The target was a cupin domain-containing protein from an unclassified Acaryochloris.

Target sequence: MFNAPMLTLEKLADSQPLPLLNQRTWGAFSILDEGARYKIKRVEVKPGHSLGLHLHYHRSEHWIVVAGIAKVTCGDQEILLSANQSSYIPRYTMHCLENPGIVPLILIEVQNGEYLQEDDIVHYQK

Starting minibinder: MSDEEFEREVDIAIDHLARMLAAYLAGESYYPLPTGQRIELDDEDTKQYFRAFVRLLEIRERLRRAMQ

A model of the two together, with the target as the first chain:
Amino acid sequence: MFNAPMLTLEKLADSQPLPLLNQRTWGAFSILDEGARYKIKRVEVKPGHSLGLHLHYHRSEHWIVVAGIAKVTCGDQEILLSANQSSYIPRYTMHCLENPGIVPLILIEVQNGEYLQEDDIVHYQK
Amino acid sequence: MSDEEFEREVDIAIDHLARMLAAYLAGESYYPLPTGQRIELDDEDTKQYFRAFVRLLEIRERLRRAMQ
Repeated sequence: MFNAPMLTLEKLADSQPLPLLNQRTWGAFSILDEGARYKIKRVEVKPGHSLGLHLHYHRSEHWIVVAGIAKVTCGDQEILLSANQSSYIPRYTMHCLENPGIVPLILIEVQNGEYLQEDDIVHYQK
Repeated sequence: MSDEEFEREVDIAIDHLARMLAAYLAGESYYPLPTGQRIELDDEDTKQYFRAFVRLLEIRERLRRAMQ
């Protein structure tokens, strides 16, 4: 019975378009895989756009930059990341992902936590 | 987006996760990032990173077969 999940991943890998794109004003994301306590996303951010300041109570996020430039706010720090660099966002930590560049920012995001529903978010006015 | 480009994106993420998992298996309690941050390598979180790593390997395998 192990083959059924593999067939789903094969469709993702076999030159098919990415799974449903979740469009946002800042860009888009696709969920590459998810389980009870983890989620993998491919995130694309338009030039000059930002996801806004927010935090999550019950998850951490690992951001691995694969193309473009990321401006990461994490707590009191602001850090620029390029391809092959990464950042880590602990739970309860205010953060923001922004693309200050002129090309799309692409990263792989790995979420890890006990509660990964979309309602675990606190928005801050920026 | 081409399969070649997507495979490269996935490969970067695989390499990053592999380094963290190797540190965990070597008995490290944390994995430092060049930013000065560190990731705590507790058993439950590391299990989830391992699951993500395995799924990315499966995606890369499929992409490579599709490009042959």

All structures and effects on binding came from a prediction model, and none was measured.

The first candidate carried E44H, in the binder's second helix, where the glutamate formed a salt bridge with target R37. The prediction was that, should this replacement be made, recognition of the target would continue about unaltered. H44 only grazed R37, which suggested that the salt bridge was dispensable. The starting design remained the template, the best design so far and the basis for the next candidate.

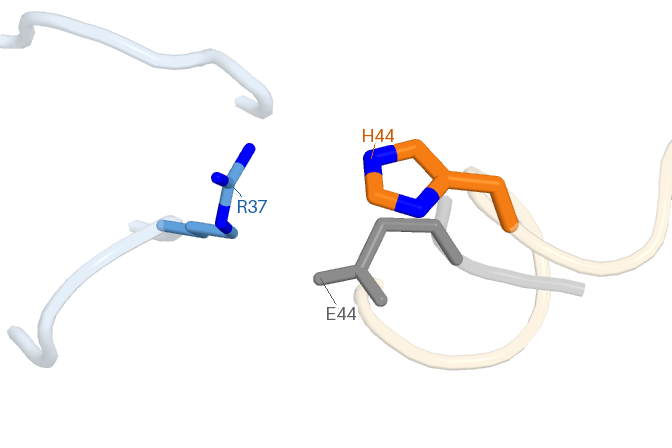
E44H beside target R37, with the old side chain in gray, the new one in orange and the target residue in blue. Dashes in these pictures mark polar contacts in a single prediction; the text goes by what most predictions agree on, which may be fewer bonds.

Further along that helix, R55H replaced an arginine that lay against target D33 and formed a salt bridge with it. The variant showed greatly reduced predicted binding and was set aside. The model could not place it reliably on the target. Histidine is shorter than arginine and mostly neutral, so it probably lacked the reach or charge to complement the aspartate.

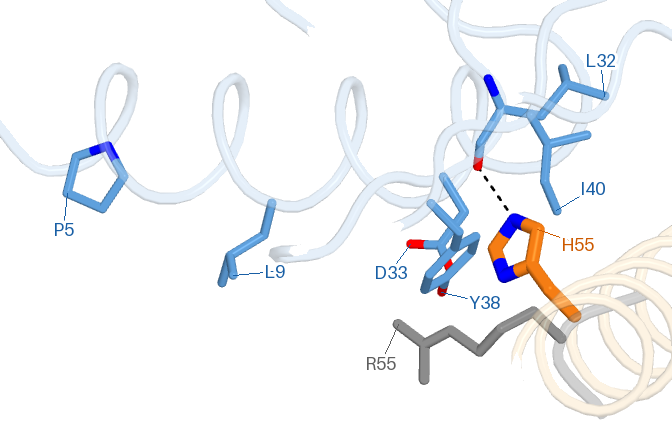
R55H, with target residues including L32, D33, Y38 and I40.

M1P changed the binder's N-terminal residue, which touched target L18 and R42. The binder with M1P was predicted to outbind the template and took its place. P1 rested against R42 and found no new partner, so the contacts did not explain the gain, although a stiffer terminus may have helped.

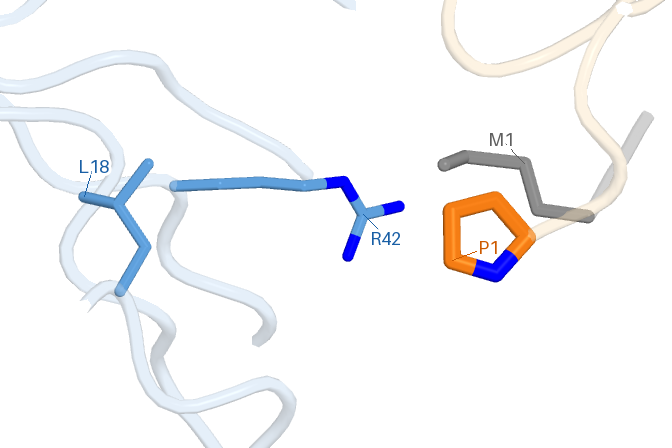
M1P near target L18 and R42.

A52G removed a methyl group in the second helix that sat against target I40. For this binder, the replacement was computed to hinder binding severely, and alanine was kept. No dependable bound structure emerged. Glycine probably gave up a close hydrophobic contact while also making the helix less stable.

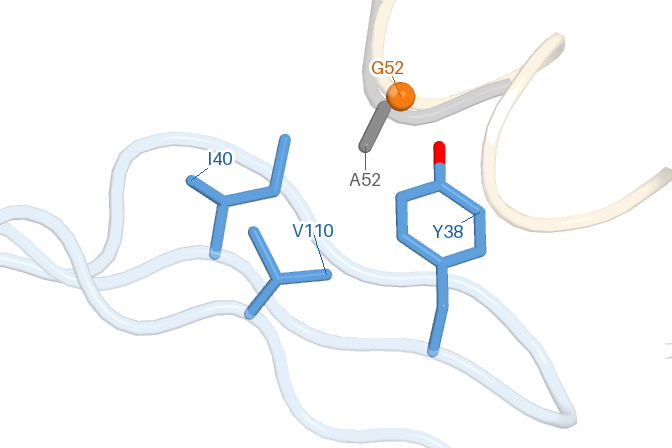
A52G laid onto the template's pose, with target Y38, I40 and V110.

In the first helix, E9I replaced a glutamate that formed a salt bridge with target R42 and touched target V66. Per the model, it greatly impaired recognition of the target, so the template kept E9. The variant's position on the target was uncertain. Isoleucine might have suited the valine but could not pair with the arginine, suggesting that this salt bridge mattered much more than the one made by binder E44.

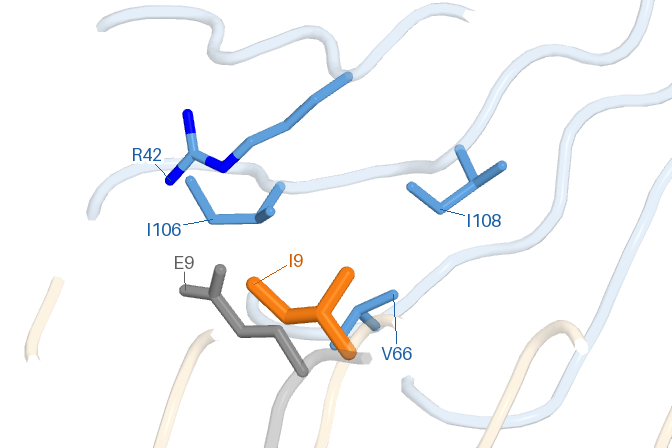
E9I among target R42, V66, I106 and I108.

R55K returned to the binder arginine that paired with target D33. Should lysine be put there, the model indicated, recognition would improve, and this candidate became the template. K55 lay against both D33 and target I40, though without a salt bridge. Taken with R55H, this suggested that the site suited a long, flexible, positive side chain, whose methylene groups could meet the isoleucine while its charge stayed in the vicinity of the aspartate.

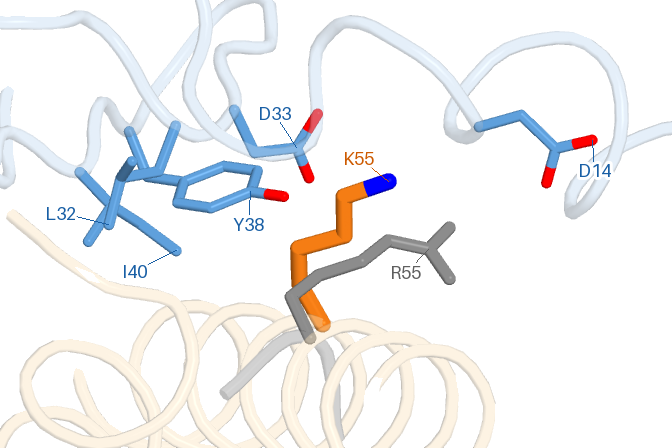
R55K, with target D14, L32, D33, Y38 and I40.

The next candidate combined P1E, I12V and A52L. In the template, P1 touched target L18 and R42, I12 touched target V66 and N84, and A52 touched target I40 and V110. The variant showed far weaker modelled binding, and none of its replacements was retained. It had no reliable placement from which to read contacts. Leucine may have been too bulky for the space at position 52, but its effect could not be separated from those of the other two changes.

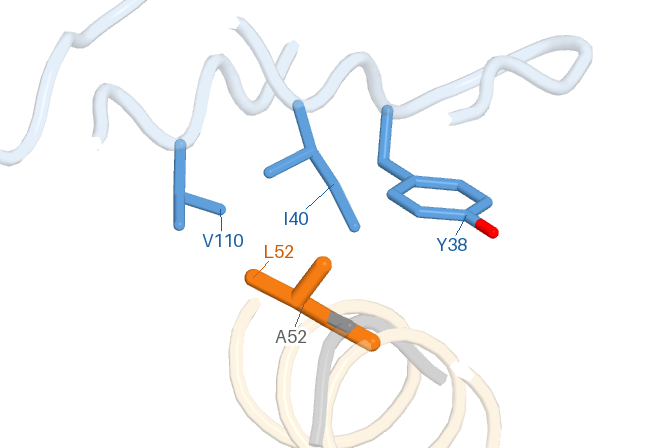
A52L laid onto the template's pose, with target Y38, I40 and V110.

L17M, A52E and E61D also came together. Binder L17, in the first helix, touched target I64, A52 met target I40 and V110, and E61 had no lasting contact. The binder with these replacements was predicted to underperform the template by a wide margin and was dropped. The model again settled on no convincing complex. A carboxylate forced against hydrophobic residues was a plausible cause, though the other changes could have contributed. All three candidates that altered A52 had fared badly, but only A52G tested that position alone.

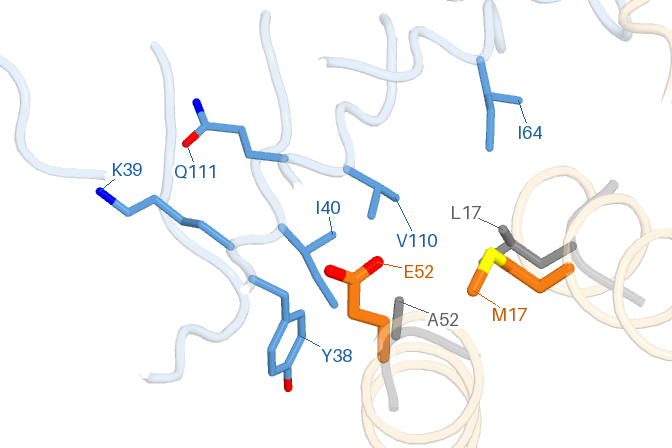
A52E and L17M laid onto the template's pose, with target residues including Y38, I40, I64 and V110.

Q48D changed a glutamine in the second helix that lay against target R37, Y38 and N112. For this binder, Q48D helped predicted binding, and it was carried forward. D48 no longer touched Y38, but it formed a salt bridge with R37 and a hydrogen bond to N112. Nearby, binder D45 gained salt bridges with target R37 and R91, while binder Q37 came against target S87. The binder's L17 lost contact with target I64, as did its Y49 and A52 with target V110. Better charge pairing with the two arginines probably outweighed the lost hydrophobic contacts.

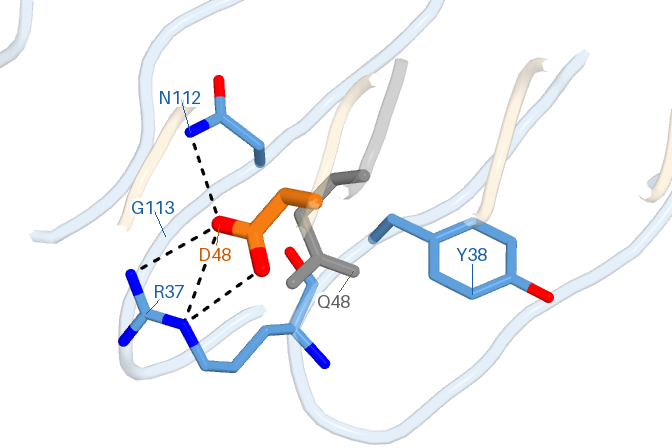
Q48D among target R37, Y38, N112 and G113.

At the neighbouring binder position, Y49V replaced a tyrosine that hydrogen-bonded to target H62 and rested on both H62 and target N112. Per the model, this sharply impaired recognition, and tyrosine stayed. The variant could not be positioned with confidence. Valine probably fell short of both partners, and it also lacked the hydroxyl group and was less suited to a helix.

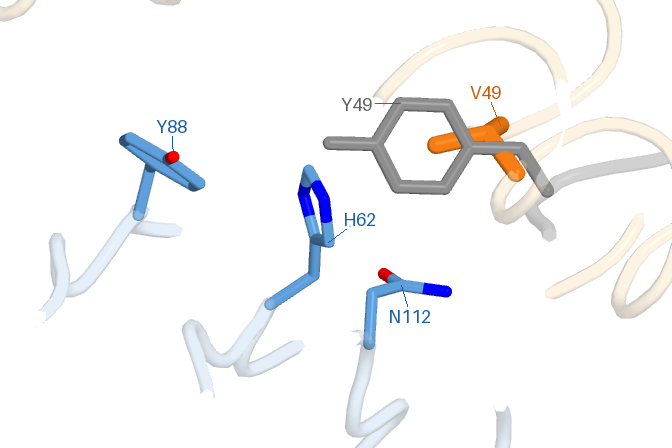
Y49V, with target H62, Y88 and N112.

Another candidate joined D11S, P32A and E44Q. Neither D11, in the binder's first helix, nor P32, in its first strand, touched the target consistently, whereas E44 formed a salt bridge with target R37. Should all three be made, recognition was expected to improve, and the set entered the template. S11 and A32 likewise made no persistent contact, Q44 stayed against R37 without the salt bridge, and binder Q37 gained a contact with target Y88. Removing a negative charge near binder D45 and D48 may have eased repulsion, or losing the proline may have relaxed the strand. No single replacement could be credited.

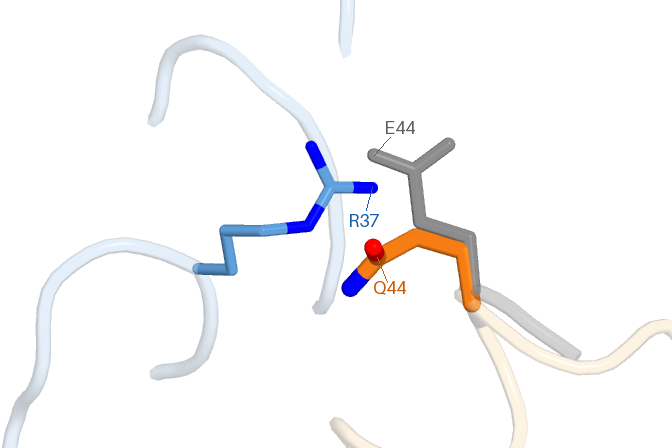
E44Q beside target R37.

P34A altered a proline in the loop between the binder's strands that had no regular partner on the target. The variant showed reduced binding in the prediction and was not kept. A34 only brushed target I79, L81 and S86. Binder L33 moved from target S87 to Q85, and binder Q37 lost both its packing against target Y88 and its hydrogen bond to that residue's backbone, although binder Y49 regained target V110. The proline probably served indirectly, shaping the loop so that the flanking strands lined up with the target.

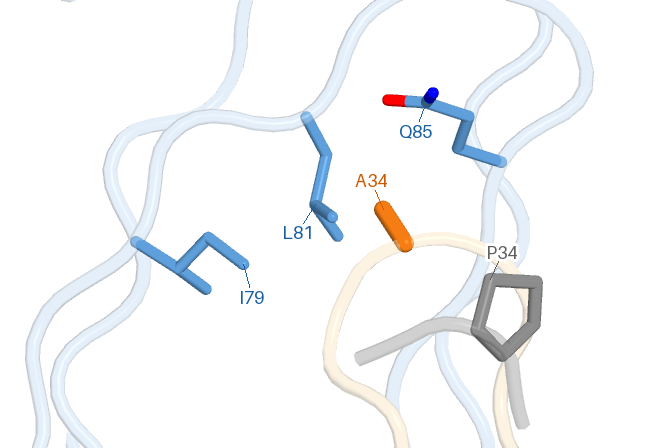
P34A near target I79, L81 and Q85.

F6L exchanged a phenylalanine in the first helix that touched target L32 and R42. The binder with F6L roughly matched the template in computed binding, so the template was unchanged. L6 kept the contact with L32 but not that with R42. Elsewhere, binder H16 and L17 gained contacts with target S86 and H62, respectively. Hydrogen bonds from binder D45 and D48 to target N112 and from binder Y49 to H62 were lost, while D48 bonded to N112 through its backbone instead. A smaller hydrophobic residue appeared sufficient at this position.

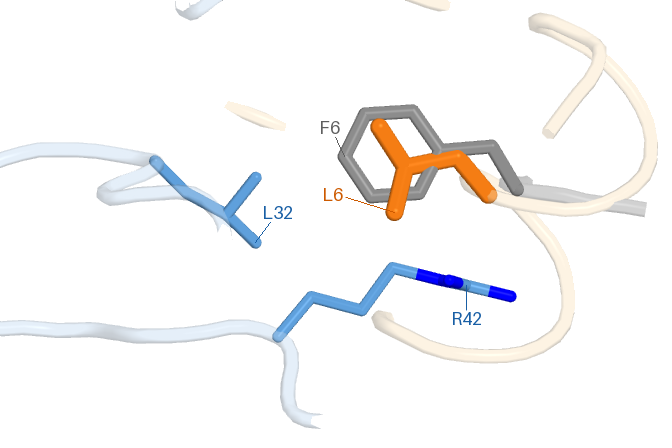
F6L beside target L32 and R42.

I59R changed a residue in the second helix that made only glancing contact with target L32. For this binder, it was predicted to hinder binding greatly, and isoleucine was retained. The model gave no trustworthy arrangement of the two chains. So faint an original contact did not explain so large a loss, though a long, charged side chain may have been hard to accommodate beside the target's leucine.

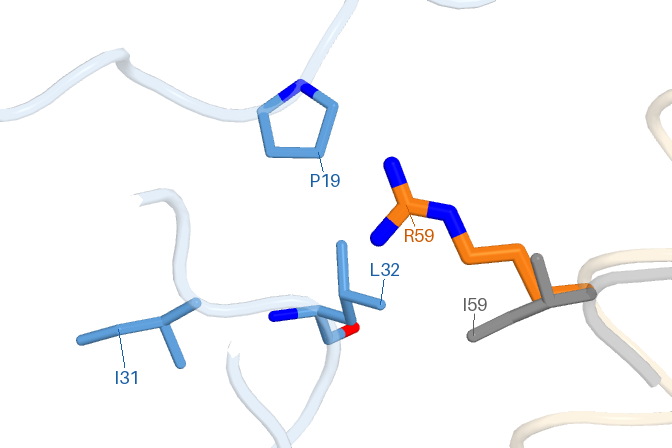
I59R laid onto the template's pose, with target P19, I31 and L32.

H16T replaced a histidine in the first helix that lay against target I64 and Q85 and hydrogen-bonded to target S86 and to both the side chain and backbone of target N84. Per the model, it impaired recognition, and the template kept histidine. T16 retained only the contact with I64, while binder F6 gained one with target P17. Threonine was probably too short to reach the polar partners that the imidazole ring had linked.

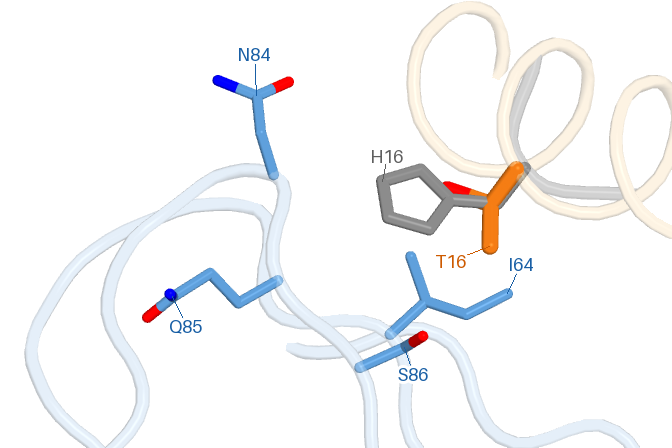
H16T among target I64, N84, Q85 and S86.

In the binder's first strand, L33P replaced a leucine that rested on target S87. Should this change be made, recognition was predicted to deteriorate, so it was not adopted. P33 merely skimmed target Q85 and S86. Binder P34 picked up target L81 and Q85, and binder Y49 picked up target V110, but target H62 lost both its contact with binder I39 and its hydrogen bond with Y49. Proline restricts the backbone and has no amide hydrogen, so it probably distorted the strand and shifted the adjoining interface.

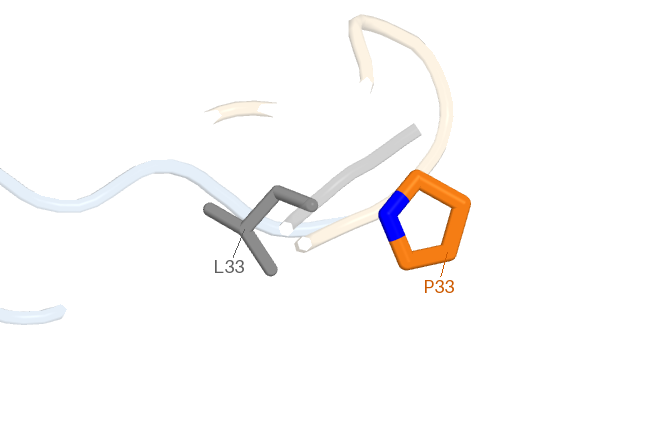
L33P, with the old binder laid onto the new pose.

The best design overall carried M1P, D11S, P32A, E44Q, Q48D and R55K. Its predicted binding was far better than that of the starting design, and its interface was modelled with confidence.

Final sequence: PSDEEFEREVSIAIDHLARMLAAYLAGESYYALPTGQRIELDDQDTKDYFRAFVKLLEIRERLRRAMQ

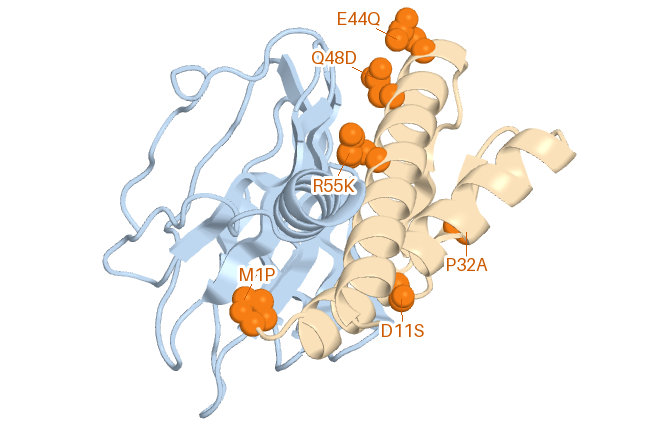
The whole final complex, with the target in pale blue, the binder in pale orange and the side chains that differ from the start as orange spheres.

The predictions favored a binder that combined close hydrophobic packing with well-placed polar groups. In the first helix, they favored glutamate at position 9 to pair with target R42 and histidine at 16 to hydrogen-bond with target N84 and S86. Position 6 accepted either phenylalanine or leucine against target L32, and proline was preferred to methionine at the N-terminus. In the strands and their connecting loop, keeping L33 and P34 appeared to hold binder Q37 and I39 against target S87, Y88 and H62.

In the second helix, the predictions favored aspartate at 48 for target R37 and N112, tyrosine at 49 for target H62, alanine at 52 against target I40, and lysine at 55 beside target D33 and I40. Position 44 did not need a charge. The single replacements most strongly disfavored were isoleucine at 9, valine at 49, glycine at 52, histidine at 55 and arginine at 59. Larger or charged residues at 52 also looked best avoided, although they were tried only alongside other changes.